A phenylalanine in a loop stands out in the otherwise mostly helical binding site of this target, an archaeal DUF86 domain-containing protein. The starting design is a 67-residue minibinder that lays its second helix along the site, with its first helix touching the loop. All structures here are computed, and every outcome reflects a model's assessment of the interface rather than a measurement.

Target sequence: MDELRLKRYTEKINYIIESIPFISTRFTKEIERRGIYYSIQTSIESLVDLIAMLVKDYGLVVKDDKENIRLLVEHKNLSSEIGERLIKANGLRNILVHRYNGIDDSIILDSIKEITDITEIWLNKIEELINELRSIE

Starting binder: MSERERELLRQQAEDVAELRERAASGELDPEVARMLIAALDVQFRIATALLRIQERLDRAIEEGERR

Computed backbone of the complex, before any changes:
């Protein structure tokens, strides 16, 4: 990967960091729940965006979020488990963002724990893949 | 630890402390406070990991530009 492509990753990462909305400590119950959902959304969108960039840089055709995850897992011979966990987490963000009431708090807490775990795994993989692209070129 | 990473840590600590105080005072349901603290932890971990990746990439770009 050339220096211009590395700069694109750096710029995207900086944009994500600056766009992360930290949960407001001012509240009503509705605002607090929306903050939780927004945090989950931000976490997964960051990963999916970086994965799409990697799919393009490995010369694959960028598709939807689920297909991009599977393409990268298959192309780089990654664990299918971590791919399916991220796909499930991506589906959960859509449900949580679009549902307002009736979600059990214990389900939300379990989802937060899983999203934390899979996010850390995938950020490590994303850095490894960026470095691999840099060293090939 | 970078200055940006130190700022994120300080901001997280302040927000966590406020949420804990509001739960202790009864202004905030303790279960909701725990969920908000967990969500802040997710955001902090992601921002910190991304910042470290960016710093490593920036150093690699600088080294390439010197060659």

Each variant is made from, and compared with, the baseline, meaning the best design so far. Replacements always refer to the binder.

## Variant 1: I46L

I46L is predicted to be harmless but brings no gain, so the baseline stays. In the middle of helix 2, isoleucine rests against target S43 and T119. Leucine keeps S43 and trades T119 for target I20 and L123, apparently an even exchange between hydrophobic side chains of equal size.

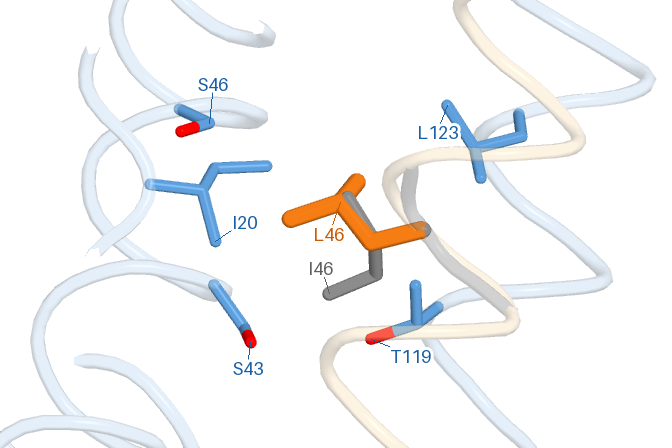
Binder I46L near target I20, S43, T119 and L123, with the old side chain in gray, the new one in orange and target residues in blue. Only one of the repeated predictions is pictured each time, with dashes for its possible hydrogen bonds; the text goes by what most predictions agree on, which may be fewer bonds.

## Variant 2: M35I+I46L

M35I+I46L scores level with the baseline and is not kept. Early in helix 2, binder M35 lies against target I36, D105, I108 and L109, and isoleucine retains all but I108. Binder L46 meets target I20, T42 and S43, while binder A60 loses target R134. Both replacements preserve hydrophobic packing, which may be why little changes.

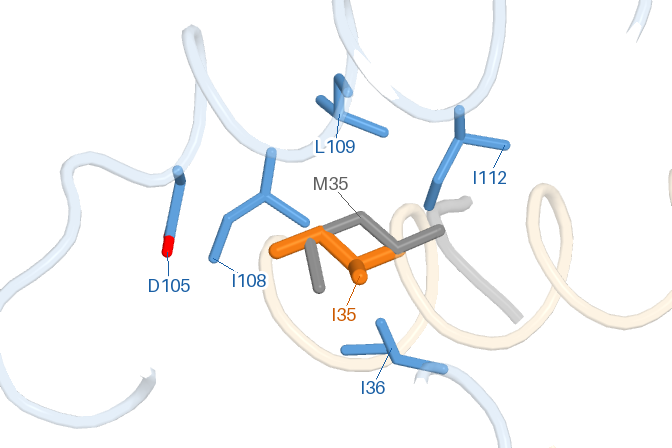
Binder M35I beside target I36, D105, I108 and L109.

## Variant 3: M35V

M35V leaves predicted affinity about the same, and methionine stays. The shorter valine holds target I108 and L109 but no longer reaches I36 or D105, and binder R45 comes off target T116. Position 35 seems to accept nonpolar side chains of several shapes.

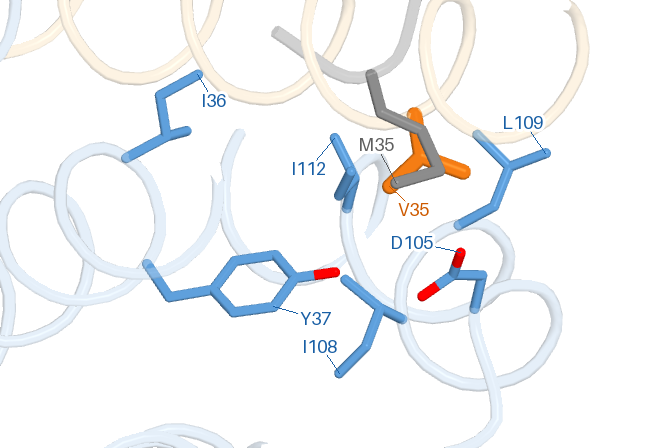
Binder M35V among target I36, D105, I108, L109 and I112.

## Variant 4: A39W

A39W is expected to reduce affinity and is dropped. This helix 2 alanine sits against target I36 and makes a backbone hydrogen bond with target S39. The tryptophan cannot be placed reliably, so its contacts are unknown. Plausibly the helices approach too closely here to admit a large ring.

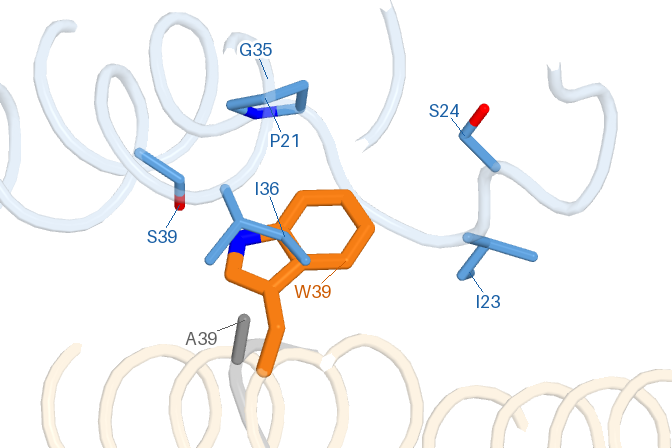
Binder A39W with target P21, I23, I36 and S39.

## Variant 5: V42L+I46L

Predicted affinity increases with V42L+I46L, and both replacements enter the baseline. Binder V42, central in helix 2, touches only target T116, whereas leucine also reaches S43 and I115. Binder L46 lies on target I20 and S43. Elsewhere, binder Q43 gains target I23, and binder R4 loses its hydrogen bond to target N14. Since I46L alone is neutral, the longer reach at position 42 probably supplies the gain, though it may depend on its neighbour.

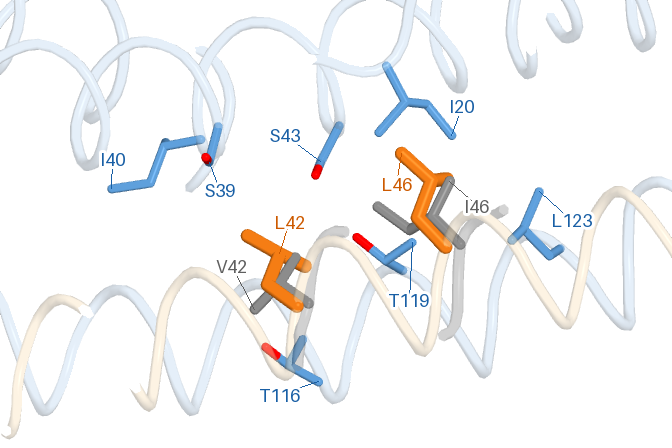
Binder V42L+I46L facing target I20, S39, I40, S43, T116 and T119.

## Variant 6: D41E+A60G

D41E+A60G scores below the baseline and is set aside. Binder D41 only grazes target T116, and glutamate finds no lasting partner. Late in helix 2, binder A60 rests on target R134, which glycine hardly reaches. Target K7 also loses its packing with binder I61 and its salt bridge with binder E65. Glycine may loosen this end of the helix, but neither replacement is tested alone.

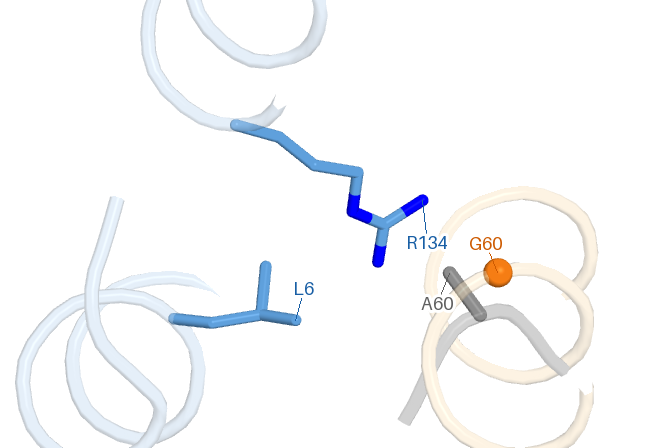
Binder A60G near target L6 and R134.

## Variant 7: M35R+L36F

The M35R+L36F variant is expected to be a weaker binder, so the baseline holds. Arginine gives up methionine's contact with target I36, but lies along target I108 and L109, forms salt bridges with target E32 and D105, and hydrogen bonds to target Y100. Next door, phenylalanine trades leucine's contact with target I36 for I23. The new polar pairs may not repay the cost of partly burying a charge, although the ring could also be responsible.

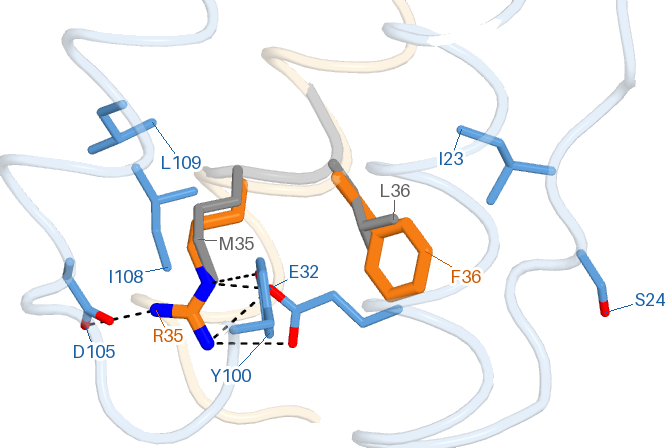
Binder M35R+L36F with target I23, E32, Y100, D105, I108 and L109.

## Variant 8: L50R+R52K

With L50R+R52K, predicted affinity decreases sharply, and neither is kept. Binder L50 nestles among target I13, I16, I17 and L123, while binder R52, also on helix 2, has no consistent partner. Neither new side chain has a dependable modelled position. Forcing a charge into that hydrophobic patch is a likelier cause than the conservative lysine, but the pair does not separate them.

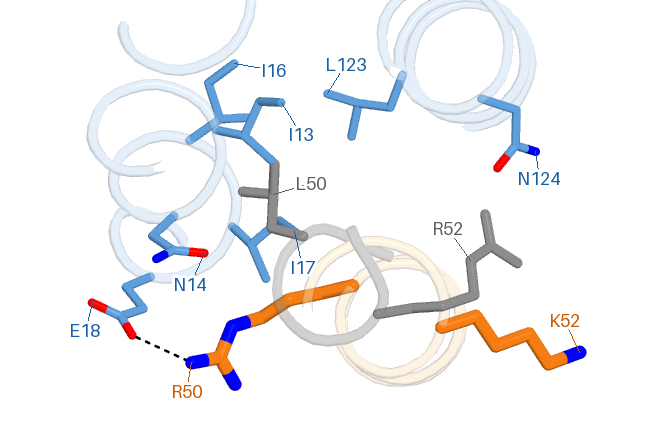
Binder L50R+R52K near target I13, I16, I17 and L123.

## Variant 9: L8R+I61E

L8R+I61E is predicted to be very harmful and is discarded. Binder L8, on helix 1, has no stable target contact in this baseline. Binder I61, late in helix 2, leans on target L6 and K7. The placement of both new residues is uncertain. Losing nonpolar cover over target L6 could explain the drop, though an effect of the arginine cannot be excluded.

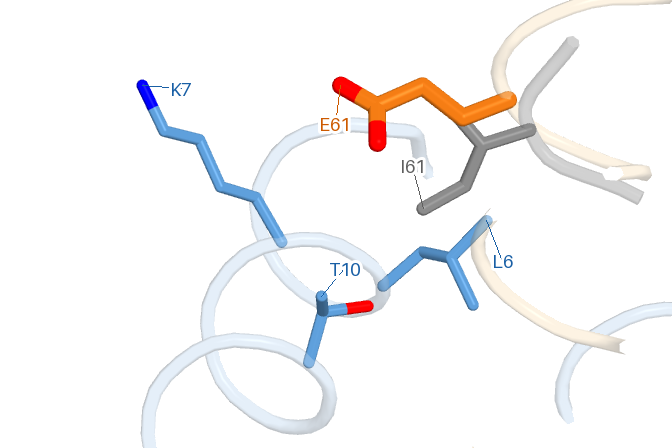
Binder I61E beside target L6, K7 and T10.

## Variant 10: V32E

V32E is expected to enhance affinity and joins the baseline. Near the start of helix 2, valine just brushes target E32. The new glutamate sits close to the like charges of target E32 and D105, and binder M35 loses target I36. These contacts do not explain the gain.

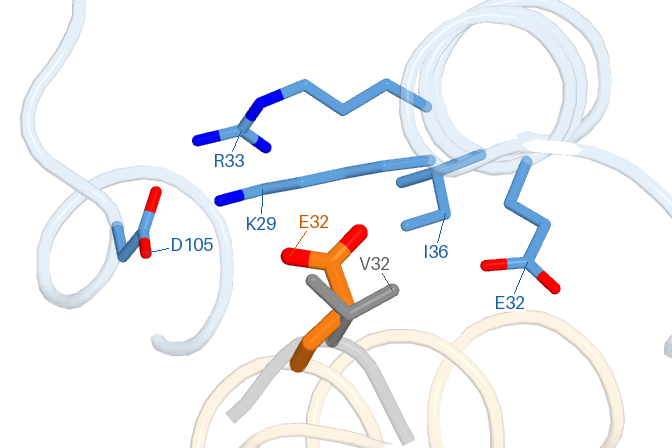
Binder V32E near target K29, E32, R33 and D105.

## Variant 11: D15M+M35L

D15M+M35L scores above the baseline, and both are carried forward. On helix 1, aspartate against target T25 gives way to methionine against target F22, the loop phenylalanine. Binder L35 keeps target D105, I108 and L109 and recovers I36, while binder E32 is no longer close to target E32. Added hydrophobic contact at either position could account for the result.

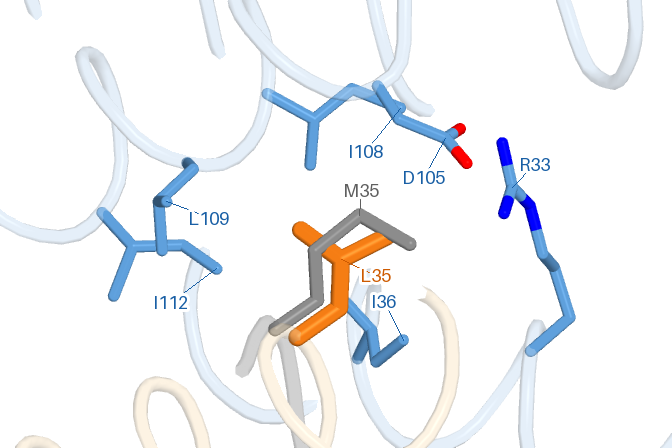
Binder M35L among target I36, D105, I108 and L109.

## Variant 12: E65L

E65L makes no clear difference to predicted affinity and is not adopted. At the end of helix 2, glutamate lies near the like charge of target E3, and leucine rests against that residue instead. Removing the repulsion may matter little at the edge of the interface, where water can screen charges.

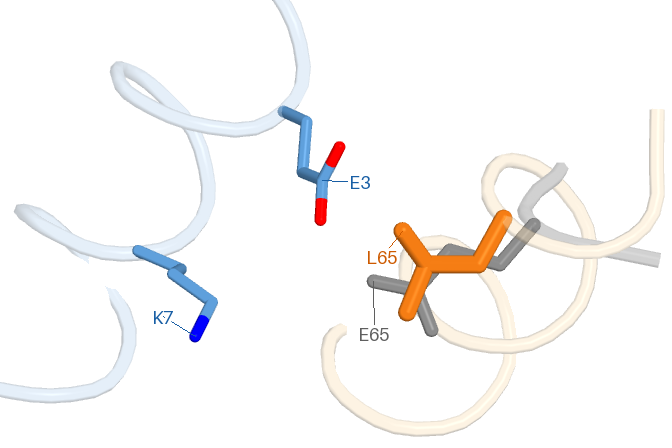
Binder E65L with target E3 and K7.

## Variant 13: F44R+D58S

F44R+D58S is predicted to be neutral, leaving the baseline unchanged. Binder F44 contacts target F22, which arginine only skims. Further along helix 2, aspartate and serine alike scarcely reach target T10. Binder D29 also comes near the like charge of target D105. The contact between the phenylalanines appears dispensable, at least in this combination.

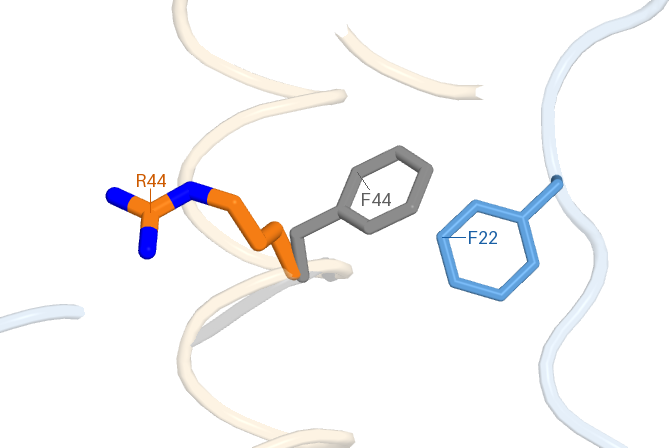
Binder F44R next to target F22.

## Variant 14: E32V+L42V

E32V+L42V scores far below the baseline and is rejected. In the current baseline, binder E32 forms a salt bridge with target R33, a possible reason for its earlier benefit, and valine cannot supply one. Binder L42 spans target S39, I40, S43, I115 and T116, whereas valine reaches only S39. The drop agrees with variants 5 and 10, although each reversal's share is unknown.

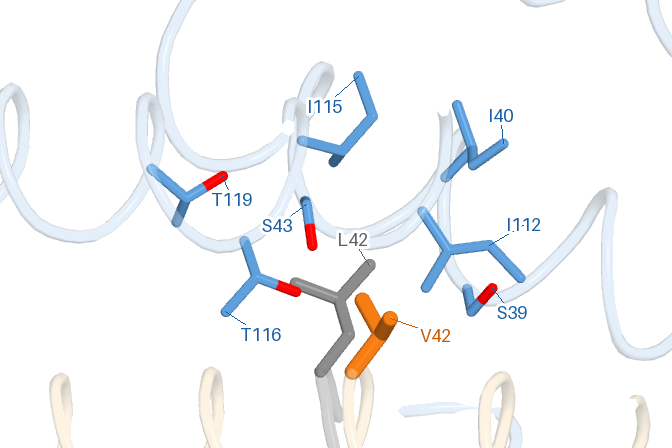
Binder L42V facing target S39, I40, S43, I115 and T116.

## Variant 15: Q43I

Q43I is expected to reduce affinity greatly, so glutamine stays. From the middle of helix 2, it fits against target I20, F22 and S39 and hydrogen bonds to S39. Isoleucine has no polar group for that bond and leaves the loop for target I36, S39 and I40. Binder R22 also loses a salt bridge with target E32, and binder A38 loses target I112. These wider shifts suggest that glutamine helps seat the whole binder.

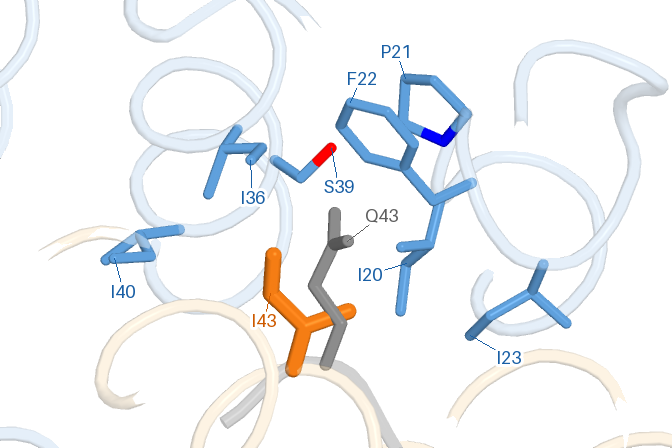
Binder Q43I with target I20, F22, I36, S39 and I40.

## Variant 16: Q54A

Q54A is predicted to be helpful and becomes part of the baseline. This helix 2 glutamine lies against target N14 and hydrogen bonds to it, while alanine makes only glancing contact with target T10, I13 and N14. Elsewhere, binder M15 gains target T25, and binder Q43 gains target I23 but loses its bond to target S39. A smaller side chain may let the binder settle closer to the loop.

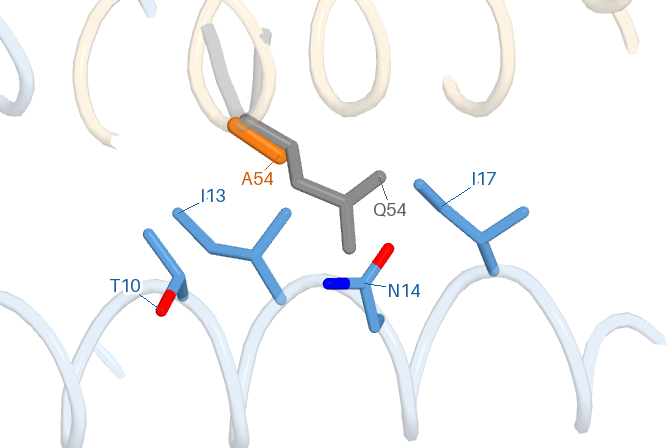
Binder Q54A near target T10, I13, N14 and I17.

## Variant 17: L35M+Q43G

The L35M+Q43G variant is expected to be a much weaker binder and is not kept. Methionine loses leucine's contacts with target I36 and L109. Binder Q43 lies against the target loop and hydrogen bonds to its backbone at P21 and I23, whereas glycine hardly meets even I20. Binder M15, E18 and L19 all lose their packing with target T25. Given variant 15, removing glutamine is probably the main cause, though L35M may contribute.

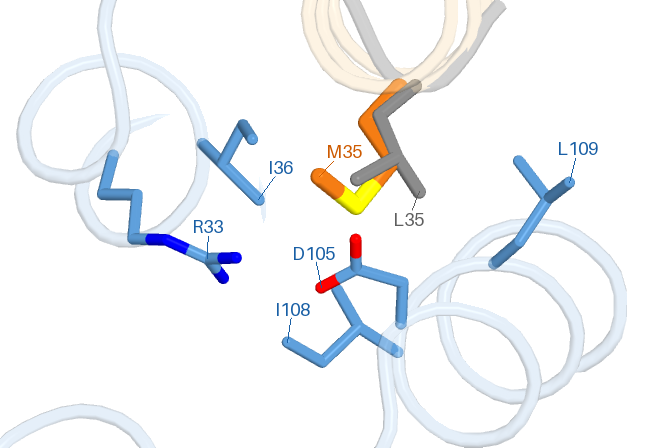
Binder L35M beside target I36, D105, I108 and L109.

## The final design

The best design overall is variant 16, which carries D15M+V32E+M35L+V42L+I46L+Q54A and scores far above the start.

Final binder: MSERERELLRQQAEMVAELRERAASGELDPEEARLLIAALDLQFRLATALLRIAERLDRAIEEGERR

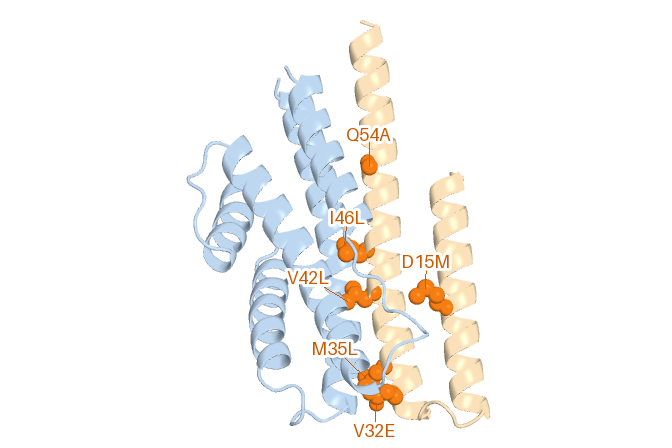
The whole final complex, with the target in pale blue, the binder in pale orange and side chains that differ from the start as orange spheres.

## What the target wants

The predictions favor a helix with a long aliphatic face. Binder L42 reaches across the target helices bearing I40 and I115, and binder L50 covers target I13, I16, I17 and L123. Binder position 35 suits a nonpolar side chain against target I108 and L109, with leucine in the best design, and position 46 takes leucine or isoleucine. Binder I61 extends this face to target L6.

The key polar residue is binder Q43, whose amide can bond to the backbone of the target loop around F22. The predictions also prefer glutamate to valine at binder position 32, perhaps because of target R33, and alanine to the larger residues tried at positions 39 and 54. Binder positions 44, 58 and 65 appear more tolerant.

The clearest things to avoid are losing the binder's glutamine at 43 and putting a bulky ring at 39. Paired replacements also argue, less directly, against charges at 35, 50 and 61, a return to valine at 42, and glycine at 60.